Mutations in an antibody Fv designed against a Carboxydothermus nucleoid-associated protein

Target sequence: MVSKGKQEVEKLDLDKLLAQGKKELLAKKIETVSPGGGIKVVLNGLMEVMEIKISPSLFKEEKVEYLEKLLKETFNLAAKRAQKIIAEEVEKNLSNSPLSNLFNLFG

Starting Fv: VH: QVQLVQSGAEVKKPGASVKVSCKASGYTFIVKSYHWVRQAPGQGLEWMGEILPFFGTTNYNEKFKSRVTMTRDTSTSTVYMELSSLRSEDTAVYYCAREESDNHLGLWGQGTTVTVSS VL: DIQMTQSPSSLSASVGDRVTITCRASQGINNYLAWYQQKPGKAPKLLIYSASKLHTGVPSRFSGSGSGTDFTFTISSLQPEDIATYYCQQGGLDTATFGQGTKLEIK

Folding the sequences together gives this model.
Amino acid sequence: MVSKGKQEVEKLDLDKLLAQGKKELLAKKIETVSPGGGIKVVLNGLMEVMEIKISPSLFKEEKVEYLEKLLKETFNLAAKRAQKIIAEEVEKNLSNSPLSNLFNLFG
Amino acid sequence: QVQLVQSGAEVKKPGASVKVSCKASGYTFIVKSYHWVRQAPGQGLEWMGEILPFFGTTNYNEKFKSRVTMTRDTSTSTVYMELSSLRSEDTAVYYCAREESDNHLGLWGQGTTVTVSS
Amino acid sequence: DIQMTQSPSSLSASVGDRVTITCRASQGINNYLAWYQQKPGKAPKLLIYSASKLHTGVPSRFSGSGSGTDFTFTISSLQPEDIATYYCQQGGLDTATFGQGTKLEIK
Repeated sequence: MVSKGKQEVEKLDLDKLLAQGKKELLAKKIETVSPGGGIKVVLNGLMEVMEIKISPSLFKEEKVEYLEKLLKETFNLAAKRAQKIIAEEVEKNLSNSPLSNLFNLFG
Repeated sequence: QVQLVQSGAEVKKPGASVKVSCKASGYTFIVKSYHWVRQAPGQGLEWMGEILPFFGTTNYNEKFKSRVTMTRDTSTSTVYMELSSLRSEDTAVYYCAREESDNHLGLWGQGTTVTVSS
Repeated sequence: DIQMTQSPSSLSASVGDRVTITCRASQGINNYLAWYQQKPGKAPKLLIYSASKLHTGVPSRFSGSGSGTDFTFTISSLQPEDIATYYCQQGGLDTATFGQGTKLEIK
């Protein structure tokens, strides 16, 4: 009885902490601009795409392949930056008791 | 203080594989990105790729992508770099390094010499 | 892929001289540039990050400047222990790229 109740309390604390962590990450904005400046991608801390802007000058040549290459590179850089921001946010909050316990289990 | 300690020197034949380990001290292991950089004798530094232990995600230099695998073991705070289909030109010192902010490498292992000879 | 080009590839200077090394990126990298010192048989040592910030414990005679594509590394008064090879490295893209290195010798 006590063991079962303690597990449910610990699960609820973990769920609440994960929800707060998700809320904090959703508020992060990671803006990435392509080499040369023609493409902007904005991700949030959960790596959702919030914005894409493409300079009209990139449509002067009808070559879709060039635009696709720039988009791929810009998204890859944005994803890499977002992952590092997520990791830094976890480290910043490492002193939180439930996160510290999870970190120790994985670590 | 945090240290990166790499596995010892290796001598390999062409066509073999090598797996170099890099053990980090400290409990910030999974949230820092780890890079592998090699240096052939008399040559400059060559970036091979990186791993972020938190997600286990990797990012490889295209030159090595078909032959390199980077992994981690969170229980031992260790990252690994495995290079397959070795050639004599893979003879080098292989360094691991931990990223600080902005993709800059502030902490380096001592290096692991890999010699590939027939 | 981005190319990082250092100039010069080697140089000789006297103790007390002001030494300047340049690094040029083939694409804009904002201020995501680092400078490393490597002595024979040793791992590289980070000197400058974010183009101009001194890493902890690095003597103030070392400095860096620049943004975008053109970067400069300076030793204000060369010391005998500064004999090394110096590398720039970009970190503003989804890959990291080192310059080819600059060997610095004392006359």

The site on this nucleoid-associated protein is mostly helical, centered on the stretch from N76 to E91. It also takes in Y66, F103, the strand residue V33 and the loop from S34 to G36. Antibody residues carry H: or L: for the heavy or light chain and target residues have no prefix; numbering is sequential along each chain, not by an antibody scheme. All structures and binding effects here are computed, not measured. Each step mutates the running best and is compared with it, beginning with the starting Fv, which the prediction cannot place on the target with confidence.

Step 1, H:V31L + H:E99S + L:G92D, is computed to be unfavorable. It enlarges a hydrophobic side chain in CDR-H1, removes an acid from CDR-H3 and adds one to CDR-L3. Neither design has a reliable pose, so contacts cannot explain the difference, and the starting Fv remains the running best.

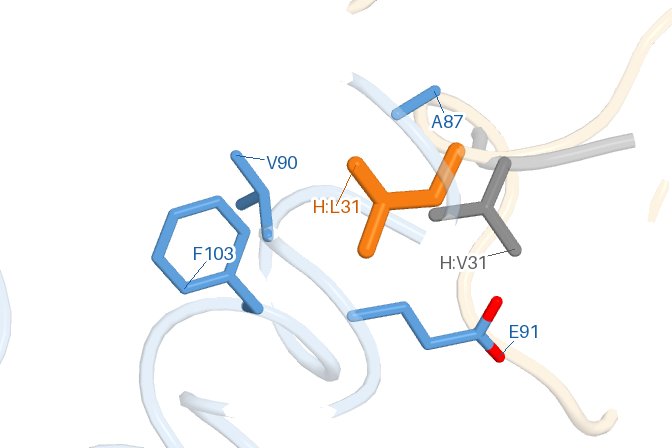
H:V31L near target A87, V90, E91 and F103, with the old side chain in gray, the new one in orange and target residues in blue. In every panel, a dashed line is a polar contact in that particular model; a bond that most other predictions lack is treated as absent in the text.

In step 2, H:I30T + H:E99R + L:G92A comes out behind in the prediction. CDR-H1 gains a hydroxyl, the charge at H:99 is reversed, and a methyl group replaces a flexible glycine in CDR-L3. Arginine could be a poor match for a site rich in basic residues, but the pose is too uncertain to show this. The mutations are dropped.

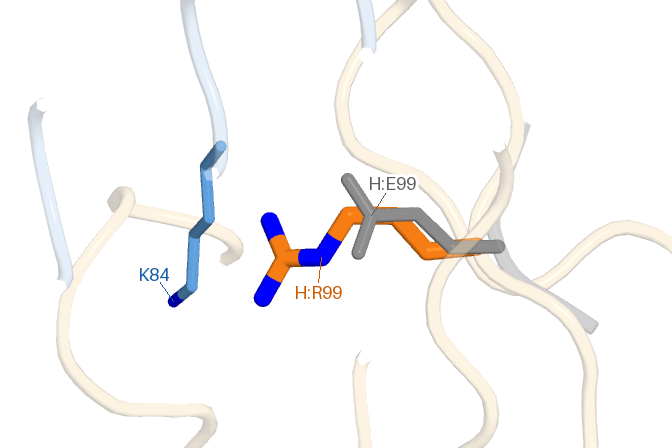
H:E99R and target K84, with the old binder laid onto the new pose.

Step 3 makes H:Y27P + H:V31K, and predicted affinity is lower. Both lie in CDR-H1, where proline restricts the backbone and lysine puts a long, charged side chain in place of a compact hydrophobic one. With no dependable model of the complex, the cause stays open, and neither is kept.

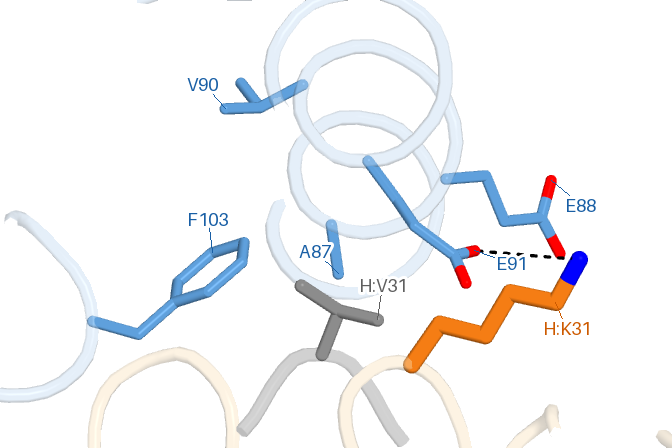
H:V31K beside target A87, E88, V90, E91 and F103.

H:L52Q + L:Y32D, in step 4, is predicted to be harmful. A leucine in CDR-H2 becomes an amide and a tyrosine in CDR-L1 becomes a short acid. Both changes remove surface of the kind that can be buried against a partner, although the placement is too doubtful to identify a lost contact. The running best is unchanged.

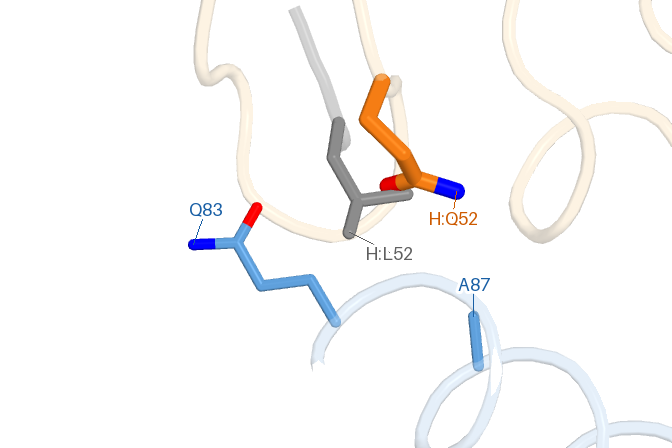
H:L52Q with target Q83 and A87.

Step 5, H:T28E + H:K32D, comes out behind in the prediction. The pair makes CDR-H1 considerably more negative, adding one acid and turning a lysine into another. That charge does not settle the Fv on the target, and the pair is discarded.

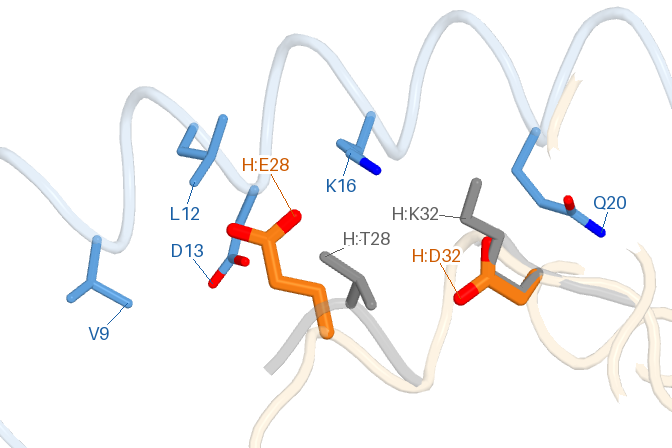
H:T28E + H:K32D with target V9, L12, D13, K16 and Q20, the old binder being laid onto the new pose.

For step 6, H:E50Y + H:F54Q, the computed effect is unfavorable. CDR-H2 exchanges an acid for an aromatic ring at one position and a ring for an amide at another. The complex remains poorly defined, so the loss cannot be traced to either, and both original residues stay.

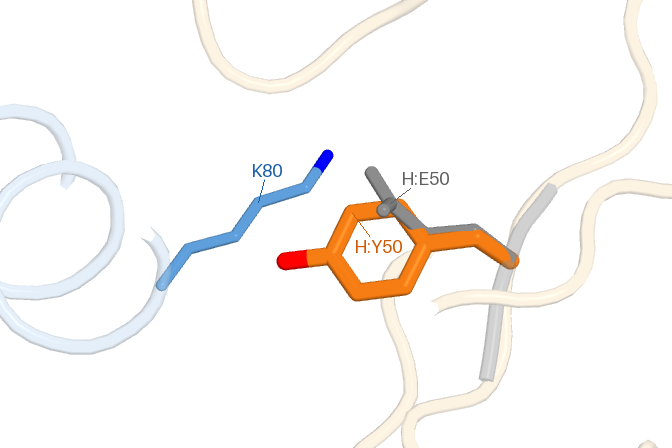
H:E50Y and target K80, with the old binder superposed on the new pose.

Step 7 introduces H:L52F + H:N103G, which lowers predicted affinity. Phenylalanine adds rigid bulk to CDR-H2, while glycine strips a hydrogen-bonding side chain from CDR-H3 and loosens its backbone. There are again no trustworthy contacts to interpret, and the variant is set aside.

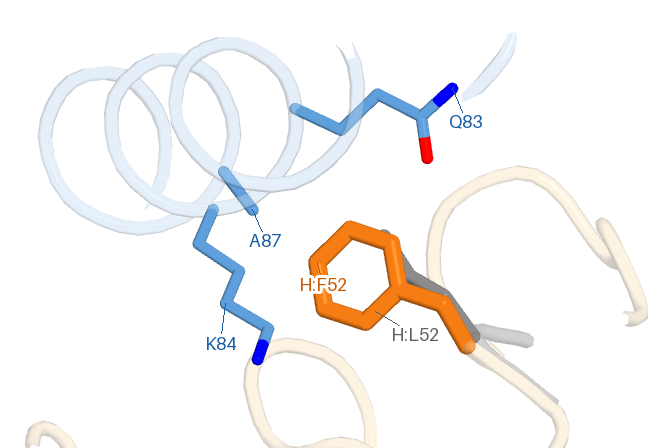
H:L52F next to target Q83, K84 and A87.

In step 8, L:G92A + L:T95E is predicted to be harmless, scoring about level with the running best. CDR-L3 gains a methyl group and a negative charge, but the Fv still has no clear position on the target. The pair is not carried forward.

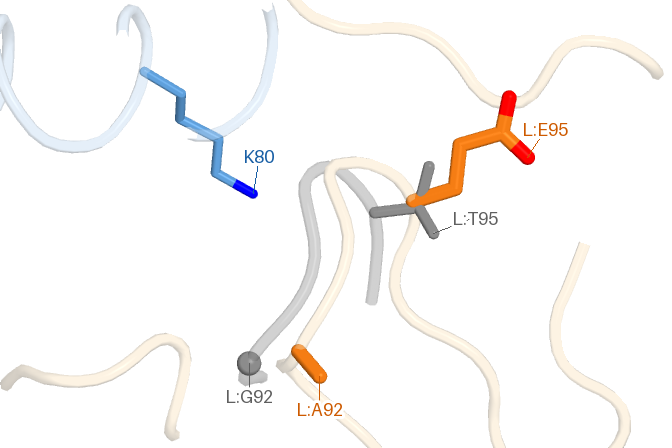
L:G92A + L:T95E shown with target K80.

Step 9, H:Y27F + H:E50Q + H:T57Q, is computed to be unfavorable. It removes a hydroxyl in CDR-H1 and, in CDR-H2, neutralizes an acid and lengthens a polar side chain. Like step 6, it gives up the charge of H:E50, though an unresolved pose and the accompanying mutations prevent a firm attribution. The starting Fv is retained.

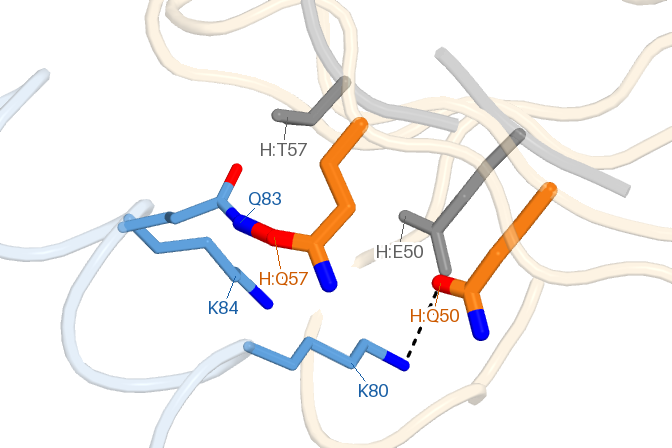
H:E50Q + H:T57Q with target K80, Q83 and K84.

With H:Y27F + H:D102F, step 10 comes out ahead in the prediction and becomes the running best. The Fv now adopts a pose that can be interpreted. In CDR-H3, H:F102 lies against L77, K80, R81 and K84, whereas H:F27 in CDR-H1 makes no consistent contact with the target. Lysine and arginine have long hydrocarbon stems beneath their charged tips, so a basic patch can offer a good surface for an aromatic ring. The contacts suggest H:F102 as the anchor, but it is not tested apart from H:Y27F.

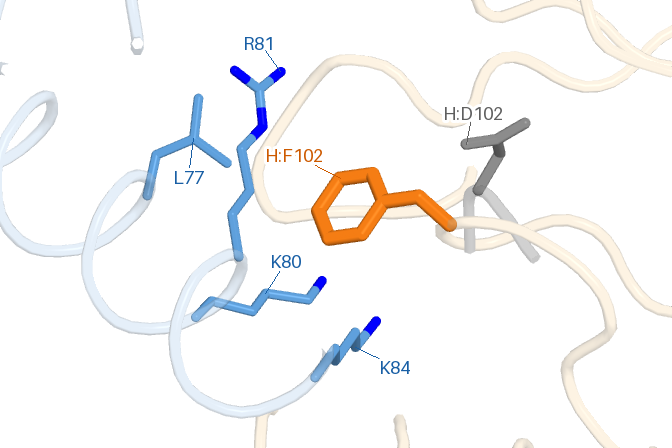
H:D102F among target L77, K80, R81 and K84.

Step 11, H:L52F + H:F102P + L:D94H, is predicted to be very harmful, and the defined pose is lost. In the running best, H:L52 rests on Q83 and A87, H:F102 covers the basic patch, and the backbone of L:D94 in CDR-L3 hydrogen-bonds to K80. Proline removes the ring and constrains CDR-H3, and phenylalanine at H:52 may crowd the helix. Any of the three mutations could contribute, and all are rejected.

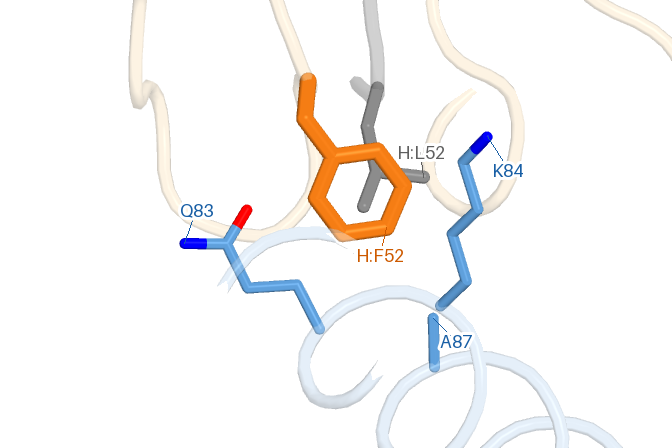
H:L52F against target Q83, K84 and A87.

Step 12 makes H:E99D + H:N103D + L:N30Q, and predicted affinity is higher. H:E99 both packed against K84 and formed a salt bridge with it; the shorter H:D99 keeps the salt bridge alone. At H:103, hydrogen bonds from asparagine to K80 and K84 become salt bridges from aspartate, which offers nearly the same shape with a complementary charge. In CDR-L1, L:N30 had no stable contact, and the longer L:Q30 reaches V33.

The surrounding interface also shifts. H:F102 gives up L77 and K80 and gains I85, H:L52 leaves A87, and L:I2 and L:Q27 settle against P35. Better charge pairing and a broader light-chain footprint are both plausible sources of the gain. All three mutations enter the running best.

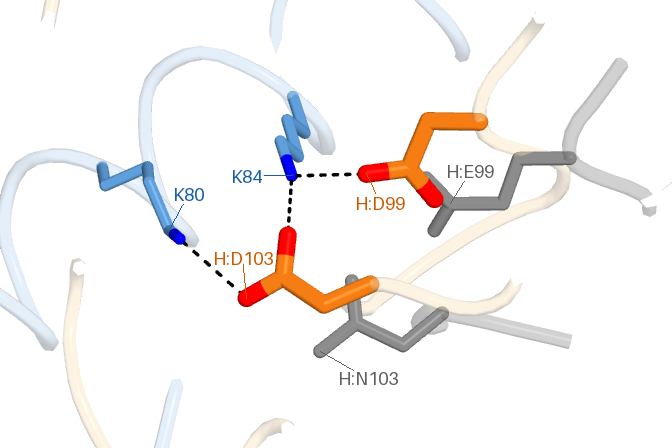
H:N103D + H:E99D with target K80 and K84.

L:Y32F + L:L93Y, in step 13, comes out behind in the prediction. L:Y32 both packs on R81 and hydrogen-bonds to it, while phenylalanine, lacking the hydroxyl, only packs. In CDR-L3, L:L93 lay against P35 and E73; tyrosine keeps P35, trades E73 for L77 and makes a backbone hydrogen bond to K80. The backbone of L:G92 also gains a bond to R81, but H:D103 loses its salt bridges to K80 and K84. The new contacts apparently do not make up for the lost polar ones, and the step 12 design stands.

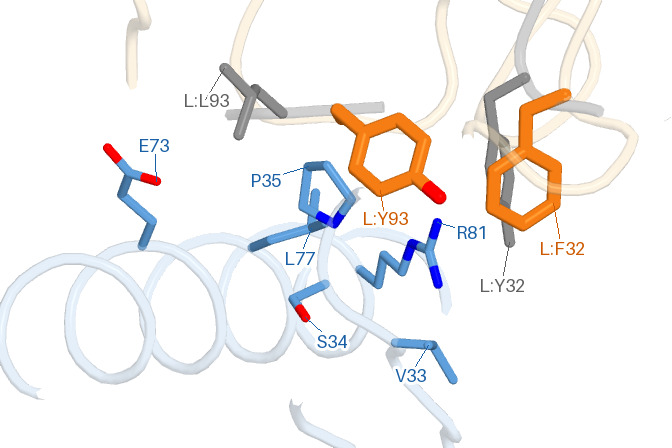
L:L93Y + L:Y32F with target V33, S34, P35, E73, L77 and R81.

Step 14, H:V31N + H:F55L + L:Y32S, is computed to be strongly unfavorable. Beforehand, H:V31 sits against A87 and E91, H:F55 in CDR-H2 against Q83 and I86, and L:Y32 against R81. The variant makes the first polar and removes the other two rings, and it no longer docks convincingly. Weakening packing in three loops at once is a likely explanation, though their shares cannot be separated. None of these mutations is kept.

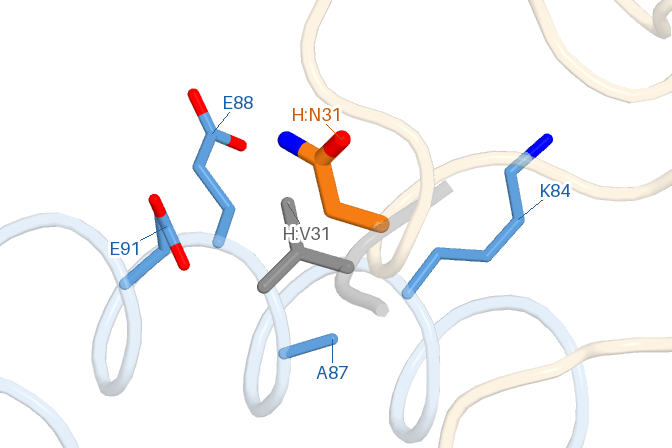
H:V31N near target K84, A87, E88 and E91.

In step 15, H:S33I + H:L52Y + L:G91D gives a much lower predicted affinity. H:S33 in CDR-H1 only grazes K84, L:G91 in CDR-L3 only grazes R81, and H:L52 packs on Q83. Each replacement is larger, and the pose becomes unreliable. The small residues may be leaving room for the helix to approach, in which case even an acid beside R81 need not help. The running best stays.

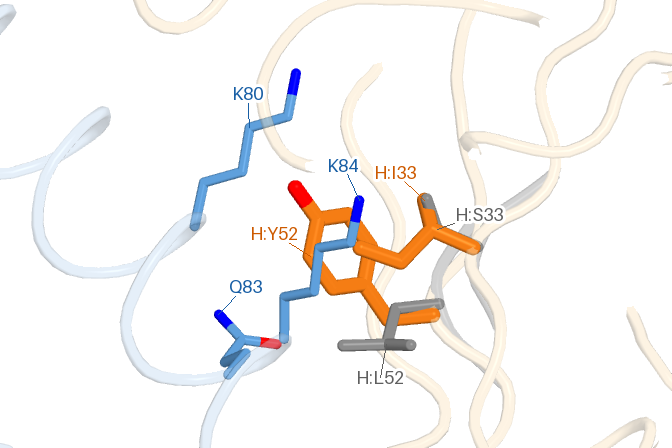
H:L52Y + H:S33I with target K80, Q83 and K84.

Step 16, H:F54W + H:F102L, comes out far behind in the prediction. H:F54 packed on A87 and V90, and the larger tryptophan holds only V90. H:F102 spanned R81, K84 and I85, and leucine holds only R81. H:S101 gains a hydrogen bond to E88, but the light chain loses the contact of L:I2 with P35, that of L:L93 with E73, and the backbone bond between L:G28 and G36. Shape therefore seems to matter as well as hydrophobicity, and a poor fit in the heavy chain may displace the light chain too. Both phenylalanines are retained.

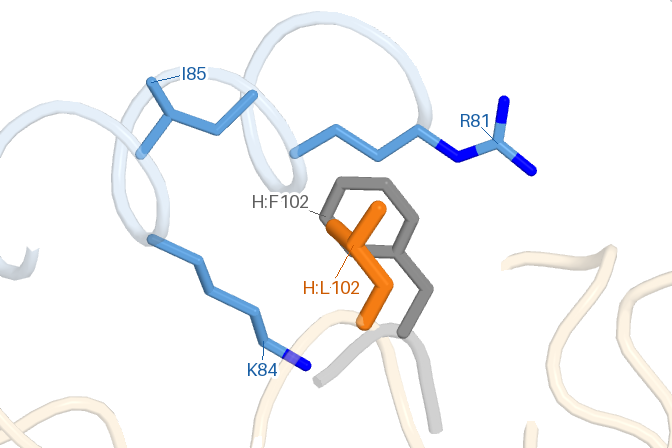
H:F102L beside target R81, K84 and I85.

For step 17, H:L52M + H:F55S, the predicted effect is roughly neutral. Methionine keeps the leucine's contact with Q83 and extends to K80. Serine gives up the ring's packing on Q83 and I86 but hydrogen-bonds to Q83, and the backbone of H:S101 gains a bond to K84. Gains and losses may cancel, and the result shows that a ring at H:55 is dispensable in this modelled combination. The pair is not adopted.

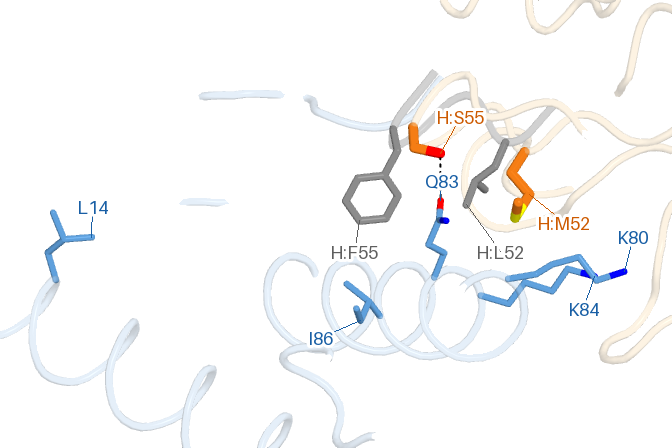
H:L52M + H:F55S with target L14, K80, Q83, K84 and I86.

Step 18, L:L93S + L:D94L, is computed to be favorable. L:L93 packed on P35 and E73, whereas serine only brushes P35, L77 and K80. L:L94 keeps what the aspartate had: packing on N76 and K80, and a backbone hydrogen bond to K80 that needs no acidic side chain. In the heavy chain, H:L52 gains K80 and the backbone of H:S101 bonds to K84. Leucine may suit the stem of K80, and less bulk at L:93 may let the Fv sit closer, but the two effects are not isolated. Both mutations are carried forward.

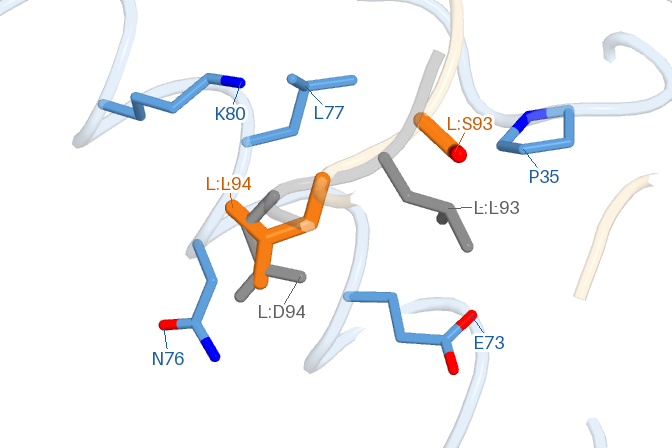
L:D94L + L:L93S with target P35, E73, N76, L77 and K80.

The step 18 design is the best overall. It carries H:Y27F + H:E99D + H:D102F + H:N103D + L:N30Q + L:L93S + L:D94L and comes out far ahead of the starting Fv in the prediction, with a moderately confident interface. Whether it binds in an experiment is unknown.

Final Fv: VH: QVQLVQSGAEVKKPGASVKVSCKASGFTFIVKSYHWVRQAPGQGLEWMGEILPFFGTTNYNEKFKSRVTMTRDTSTSTVYMELSSLRSEDTAVYYCARDESFDHLGLWGQGTTVTVSS VL: DIQMTQSPSSLSASVGDRVTITCRASQGIQNYLAWYQQKPGKAPKLLIYSASKLHTGVPSRFSGSGSGTDFTFTISSLQPEDIATYYCQQGGSLTATFGQGTKLEIK

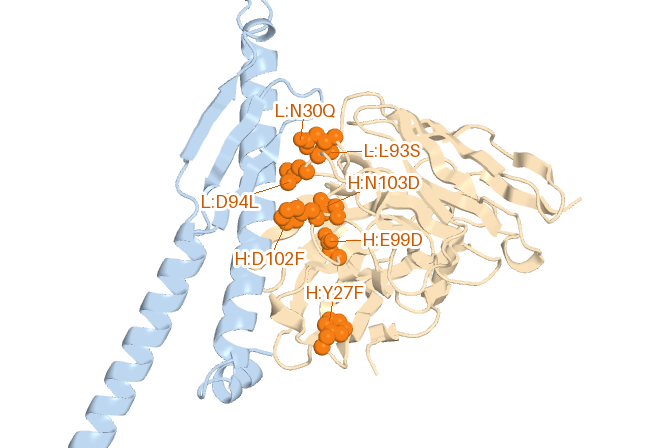
The whole final complex, with the target in pale blue, the binder in pale orange and side chains that differ from the start as orange spheres.

The predictions favor a binder that meets both the charged tips and the hydrocarbon stems of K80, R81 and K84. Acids at H:50 and H:103 pair with both lysines, and one at H:99 pairs with K84. Phenylalanine at H:102 covers R81, K84 and I85, while tyrosine at L:32 offers R81 a ring and a hydroxyl. Leucine at L:94, with a small neighbor at L:93, lies against N76 and K80.

Along the helix, the models favor moderate hydrophobic side chains: leucine or possibly methionine at H:52 against K80 and Q83, phenylalanine at H:54 against A87 and V90, and valine at H:31, which joins H:T28 against E91 and F103. Q83 accepts packing or a hydrogen bond from H:55, and a hydrogen bond from H:T57. At the other edge, L:I2, L:Q27, L:G28 and L:Q30 hold V33, P35 and G36.

Because every step combines mutations, these preferences are inferences. The predictions argue against aromatic residues at H:52, larger side chains at H:33, H:54 and L:91, removing the acids at H:50 and H:99, and replacing H:V31, L:Y32 or the phenylalanine at H:102.